Side-chain swaps in a nanobody against a Spo0E family phosphatase

The target was an aspartyl-phosphate phosphatase of the Spo0E family, from Bacillaceae.

Target sequence: MFRIDDPKVGANMNEKLDKEKELWNKINLLREEMVRTAKNKNLDFLDDEVLALSQALNKLLNEYEKLLHEK

Starting nanobody, numbered sequentially along the chain: EVQLVESGGGLVKPGGSLRLSCAASGFTSSIYSMAWFRQAPGKEREFVSKIISNGSTSYADSVKGRFTISRDNAKNSLYLQMNSLRAEDTAVYYCARGSPSGFTIEIIWGQGTLVTVSS

All structures and binding changes here were computed by a structure prediction model, not measured.

With Ile31Val/Ser33Ile/Phe103Asp, predicted binding worsened sharply, and the variant could not be placed reliably. In the starting nanobody, Ile31 lay against target Phe45, Ser33 hydrogen-bonded to target Asp44 and the Phe45 backbone, and Phe103 in CDR3 nestled among target Trp24, Ile27, Arg31 and Leu61. A carboxylate in that largely greasy patch was plausibly costly, though the swaps were not separated.

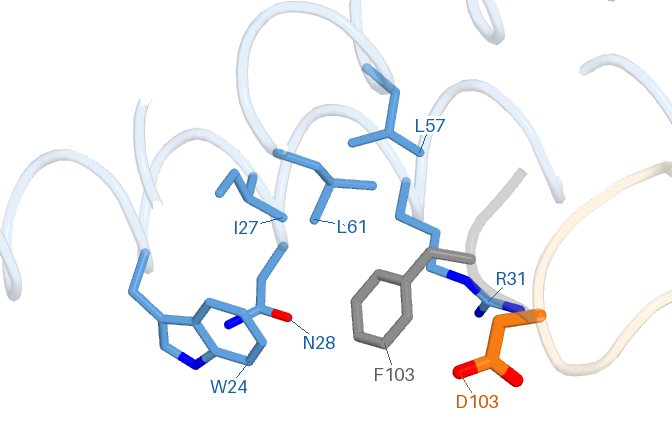
Phe103Asp overlaid on the starting pose, old side chain gray and new orange, with target Trp24, Ile27, Arg31 and Leu61 in blue. Each close-up shows one of several predicted models, with close polar atoms joined by dashes; only those that persist from model to model count as bonds in the text.

I'd call Ser101Leu/Thr104Ser/Ile105Gly a heavy loser for predicted binding. Binder Ser101 had no steady partner, but Thr104 rested on target Leu57 and Asn58, and Ile105 sat among target Met34, Phe45, Val50, Leu51 and Ser54. No convincing complex emerged, perhaps because glycine left that hydrophobic site empty.

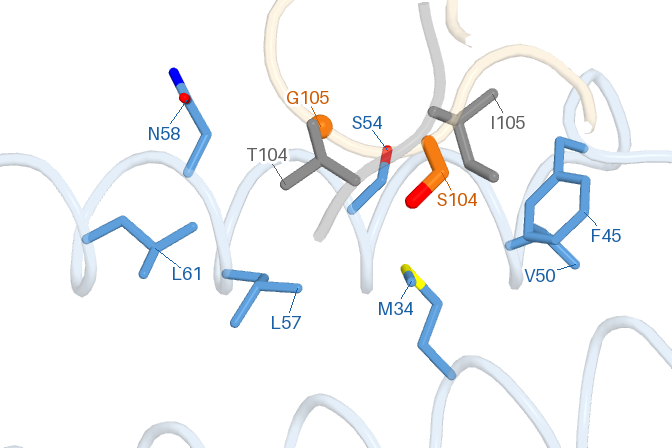
Ile105Gly and Thr104Ser with target Met34, Phe45, Val50, Ser54, Leu57 and Asn58.

The model suggested that Ile31Val alone left affinity higher than before. Shortening this CDR1 side chain lost its contact with target Phe45, and the backbone of binder Phe103 lost its hydrogen bond to target Arg31. The contacts did not explain the gain, but this variant became the incumbent.

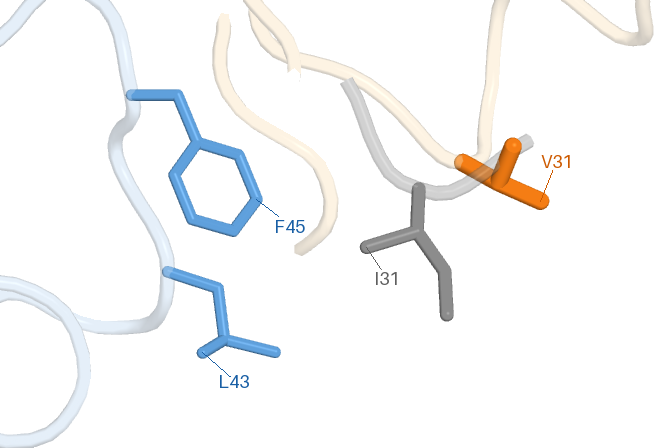
Ile31Val beside target Leu43 and Phe45.

Ala35Ser/Lys50Arg/Ile105Thr was predicted to impair binding severely, leaving no dependable pose. Binder Ala35 had only grazed target Leu46, whereas Lys50 in CDR2 formed a salt bridge with target Asp44. Arginine kept the charge, but the smaller, polar threonine may have suited the hydrophobic surroundings of Ile105 poorly.

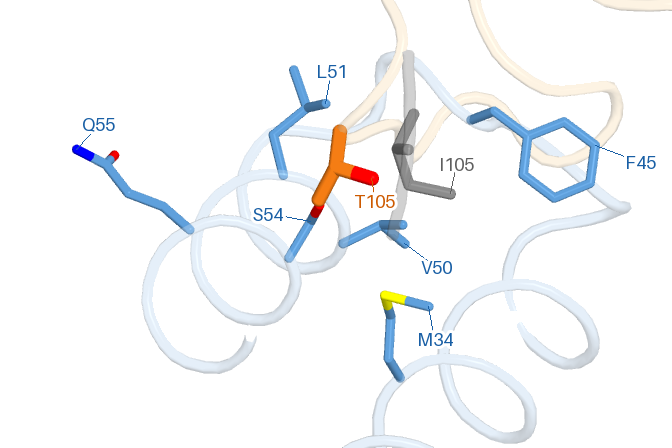
Ile105Thr overlaid on the incumbent's pose, with target Met34, Phe45, Val50 and Leu51.

Modelled binding worsened with Ser33Thr/Met34Leu/Phe103Arg. On the binder, Thr33 preserved serine's contacts, and Leu34 gave up only a marginal touch on target Leu46. Arg103 lay along target Trp24, Arg31 and Leu61 and regained the backbone hydrogen bond, but missed Ile27. Positive charge beside target Arg31 may have contributed to the loss.

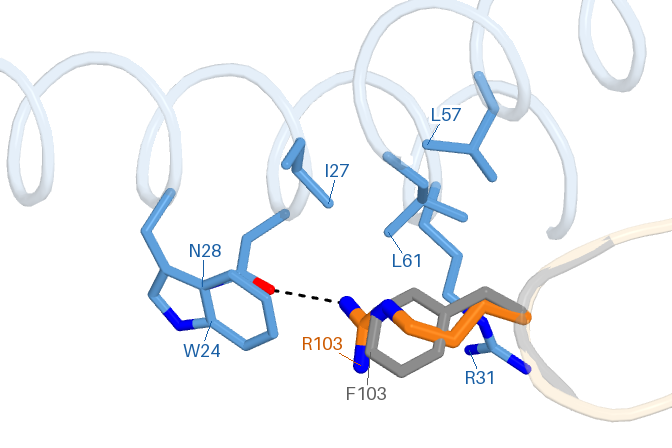
Phe103Arg among target Trp24, Ile27, Arg31 and Leu61.

Lys50Trp/Ile52Arg/Thr104Phe was a big loser for computed binding, with no trustworthy arrangement to inspect. It removed the lysine that paired with target Asp44 and added bulk where binder Ile52 had met Asp44 and Thr104 had met target Leu57 and Asn58. The missing salt bridge, crowding or both could have been responsible.

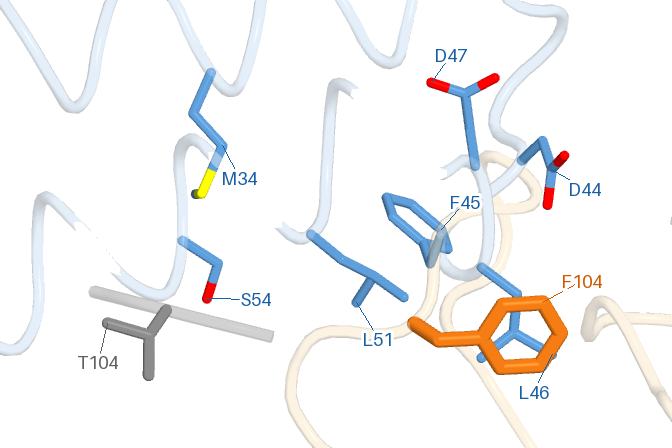
Thr104Phe overlaid on the incumbent's pose, with target Met34, Phe45, Leu51 and Ser54.

The model put affinity far lower with Ser33Asn/Ser53Thr/Pro100Tyr and could not settle on a pose. All these positions faced one target loop: binder Ser33 at Asp44 through Leu46, Ser53 brushing Asn42 and Leu43, and Pro100 on Phe45. Enlarging them together may have left that loop too little room.

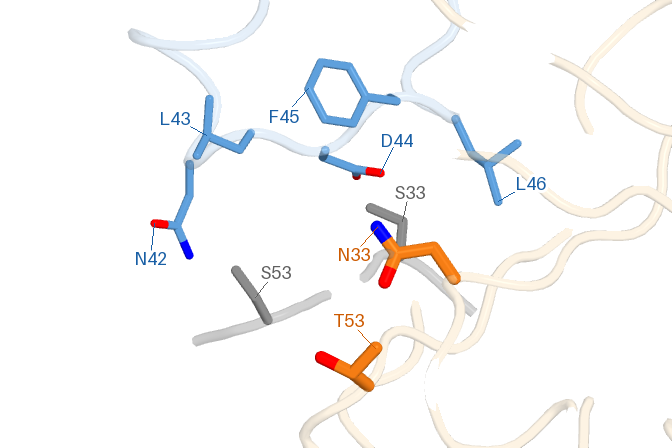
Ser33Asn and Ser53Thr along target Asn42 through Leu46.

Lys50Tyr/Gly98Ile/Phe103Tyr probably impaired binding greatly, going by the prediction. The salt bridge to target Asp44 was again impossible, a branched side chain replaced a glycine skimming target Phe45 and Leu46, and the ring facing target Trp24 acquired a hydroxyl. Without a credible complex, I could not apportion the damage.

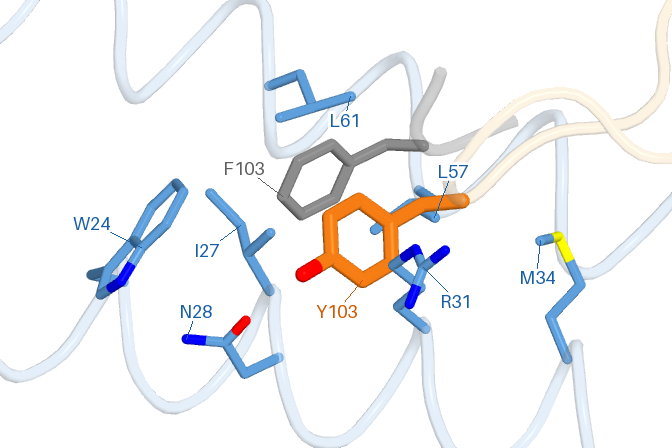
Phe103Tyr overlaid on the incumbent's pose, with target Trp24, Ile27, Arg31 and Leu61.

Predicted binding fell steeply with Ser33Asp/Ile52Met/Ile105Arg, and the docking became uncertain. In the incumbent's geometry, binder Asp33 would face the like charge of target Asp44, which Ile52 also contacted. Arg105 would bring a charge among target Met34, Phe45, Val50 and Leu51. Both looked like chemical mismatches.

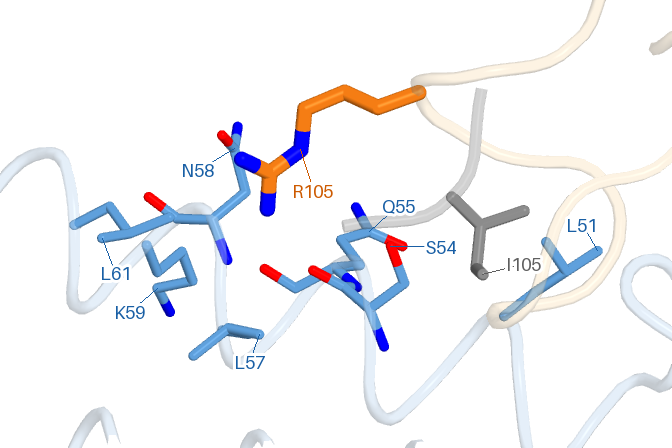
Ile105Arg overlaid on the incumbent's pose, with target Leu51, Ser54, Gln55 and Asn58.

I'd call Ser30Gly/Pro100Leu/Thr104Asn a winner for predicted binding, and all three swaps were carried forward. Binder position 30 stayed out of contact, while Leu100 took over proline's place on target Phe45. Where threonine had only packed, Asn104 hydrogen-bonded to target Ser54 and Asn58, suggesting that an amide suited this polar stretch of helix. Elsewhere, binder Val31 settled against target Leu43 and Phe45, and Phe103 recovered its backbone bond to target Arg31, although Ile105 lost its own to target Ser54.

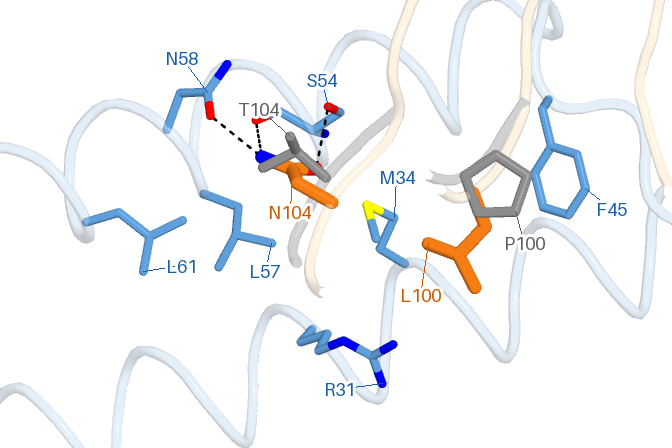
Thr104Asn and Pro100Leu with target Phe45, Ser54, Leu57 and Asn58.

The model suggested that Tyr32Gln left affinity lower than the new incumbent's. Either side chain at this CDR1 position only brushed target Phe45, and binder Ser33 actually gained a hydrogen bond to the backbone of target Leu43. The contacts offered no reason for the decline.

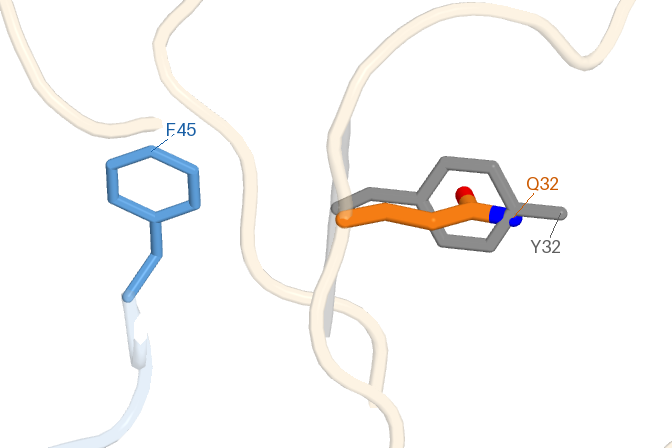
Tyr32Gln beside target Phe45.

Asn104Pro was expected to impair binding badly and gave no reliable pose. Proline lacks the side-chain amide with which asparagine could engage target Ser54 and Asn58, and its ring restricts the backbone. It may therefore also have displaced the neighbouring binder residues, Phe103 and Ile105.

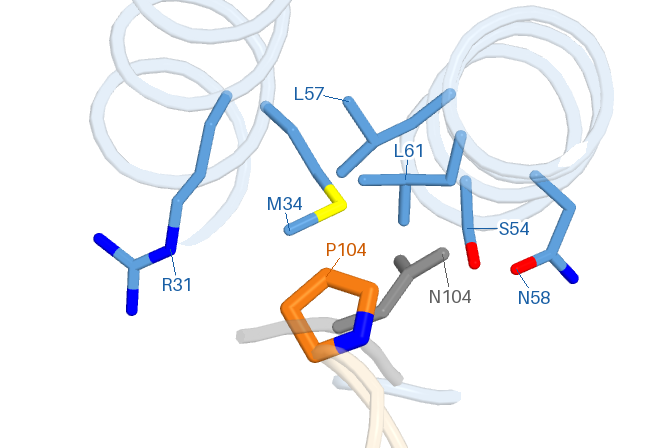
Asn104Pro overlaid on the incumbent's pose, with target Ser54, Leu57 and Asn58.

Computed binding worsened with Ile52Asn. The new CDR2 side chain still leaned on target Asp44, but binder Ser33 lost its hydrogen bond to that aspartate. Asparagine added no bond of its own, so isoleucine may simply have provided the better packing surface.

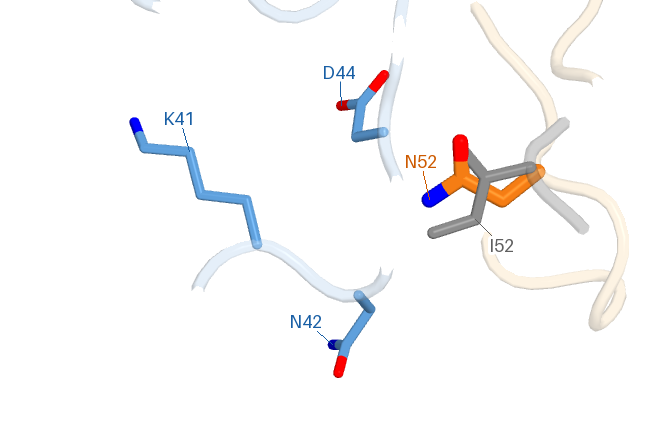
Ile52Asn near target Lys41, Asn42 and Asp44.

I'd rate Gly98Ala/Leu100Pro/Asn104Pro a major loser for modelled binding, with no well-defined complex. It added a methyl near target Phe45 and Leu46, restored the proline that had faced Phe45, and removed the asparagine bonded to target Ser54 and Asn58. Since Asn104Pro had been so damaging alone, it could have sufficed here.

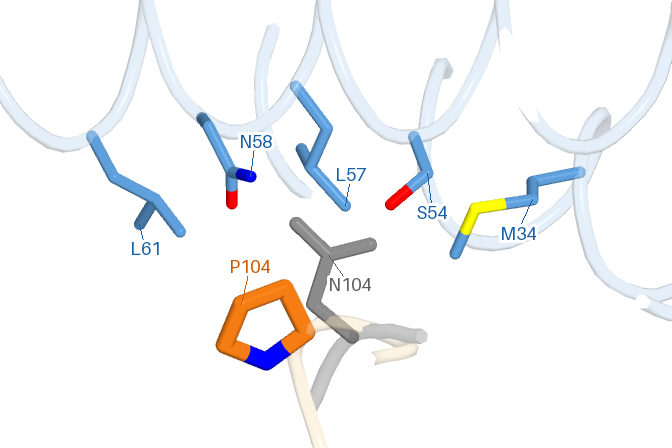
Asn104Pro with target Met34, Ser54, Leu57 and Asn58.

According to the model, Asn104Thr left affinity lower than before. Threonine lay against target Leu57 and hydrogen-bonded to Asn58, but no longer to Ser54. Binder Ile105 regained its backbone bond to that serine, while Phe103 slipped off target Leu57. This lone reversion supported a real contribution from asparagine to the earlier gain.

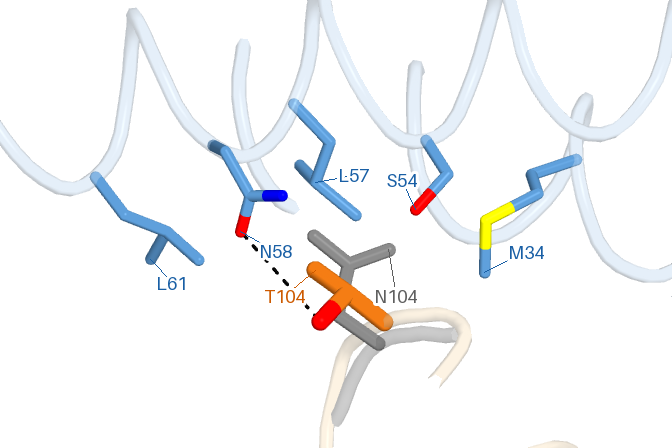
Asn104Thr facing target Ser54, Leu57 and Asn58.

Ser33Ala/Ser53Ala/Phe103Met was predicted to improve binding and became the incumbent. Binder Ala33 stayed against target Leu46 without serine's hydrogen bonds, and Ala53 lost a faint contact with the target loop. Met103 retained target Trp24, Arg31 and Leu61 and the backbone bond, but not Ile27 or Leu57. A flexible hydrophobic chain may have fitted comfortably there, but the thinner contacts did not explain the gain, and no swap could be credited individually.

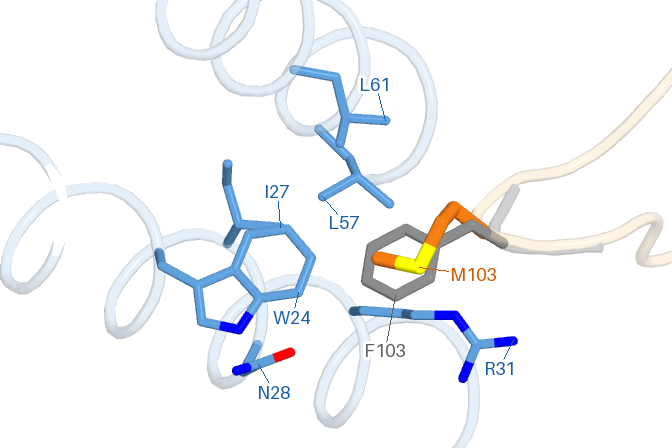
Phe103Met among target Trp24, Ile27, Arg31 and Leu61.

With Met34Tyr/Ile52His/Ile105Tyr, predicted binding worsened greatly and the placement became unreliable. Rings replaced binder side chains near target Leu46, against Asp44 and in the hydrophobic site around Val50. I suspect tyrosine was too large for the space Ile105 had filled, though the other swaps may have mattered.

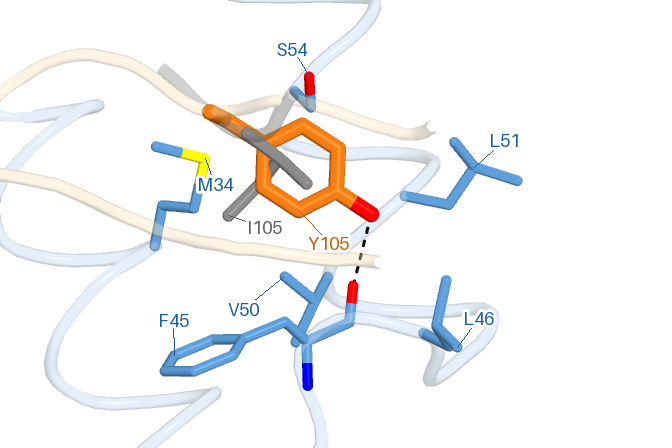
Ile105Tyr with target Met34, Phe45, Val50 and Leu51.

I'd call Lys50Arg alone a loser for predicted binding. Arginine maintained the salt bridge to target Asp44 and added a hydrogen bond to the backbone of target Leu46. The contacts thus left the loss unexplained, but positive charge alone evidently did not make it lysine's equal.

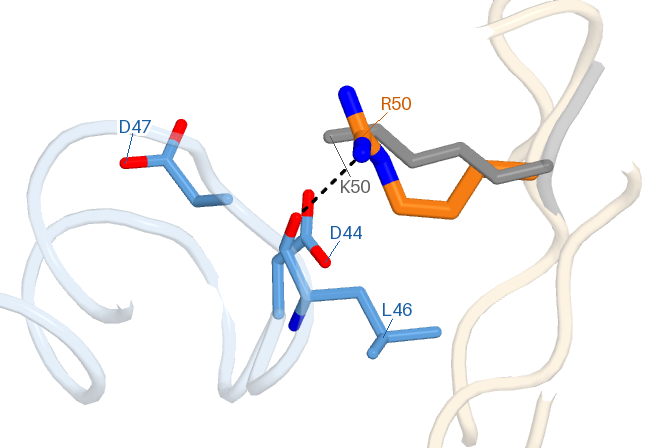
Lys50Arg beside target Asp44, Leu46 and Asp47.

The model suggested that Val31Ser/Met103Phe/Asn104Thr left affinity far lower. Binder Ser31 lost valine's hold on target Leu43 and Phe45. Thr104 still hydrogen-bonded to target Ser54, but gave up the bond to its backbone and the packing on Ser54 and Leu57. Phe103 regained target Ile27 and Leu57, which apparently did not compensate.

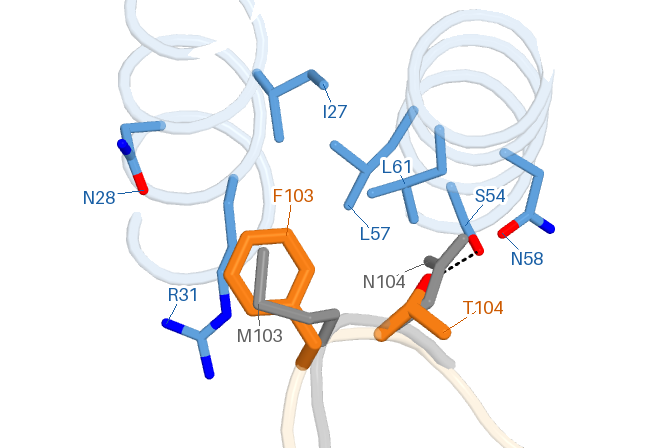
Met103Phe and Asn104Thr with target Ile27, Arg31, Ser54 and Leu57.

The best design overall carried Ser30Gly/Ile31Val/Ser33Ala/Ser53Ala/Pro100Leu/Phe103Met/Thr104Asn. It had a confidently modelled interface and was predicted to bind far better than the starting nanobody.

Final sequence: EVQLVESGGGLVKPGGSLRLSCAASGFTSGVYAMAWFRQAPGKEREFVSKIIANGSTSYADSVKGRFTISRDNAKNSLYLQMNSLRAEDTAVYYCARGSLSGMNIEIIWGQGTLVTVSS

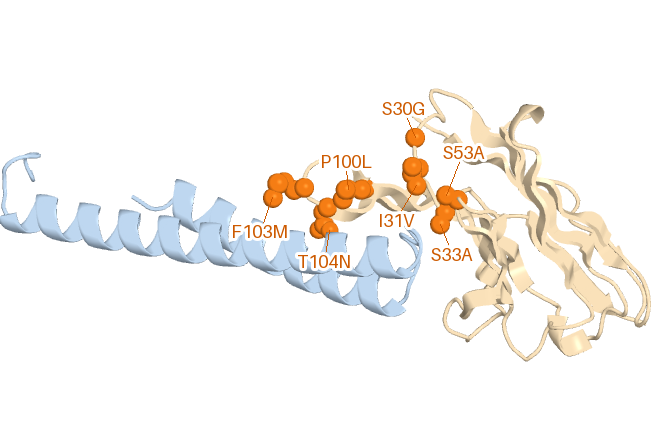
The whole final complex, target pale blue and binder pale orange, with side chains changed from the start as orange spheres.

The predictions favored a CDR3 that met the target's helices with hydrophobic side chains on either side of a polar one. Binder position 103 took methionine or phenylalanine against target Trp24, Arg31 and Leu61, with the final backbone at 102 and 103 hydrogen-bonding to Arg31. Asn104 bonded to target Ser54 and outperformed threonine. Ile105 filled the site lined by target Met34, Phe45, Val50 and Leu51, while Ile107, never varied, covered target Leu46 and Leu51.

Along the target loop, the predictions favored binder Lys50 and Ile52 against Asp44, aliphatic Val31 and Leu100 against Phe45, and a small residue at 33 against Leu46, where serine's hydrogen bonds appeared dispensable. Single swaps argued against proline at binder position 104, glutamine at 32, arginine at 50 and asparagine at 52. Charge at 103 and every replacement tried for Ile105 also accompanied weaker predicted binding, so I'd avoid them too, although they were only tested alongside other swaps.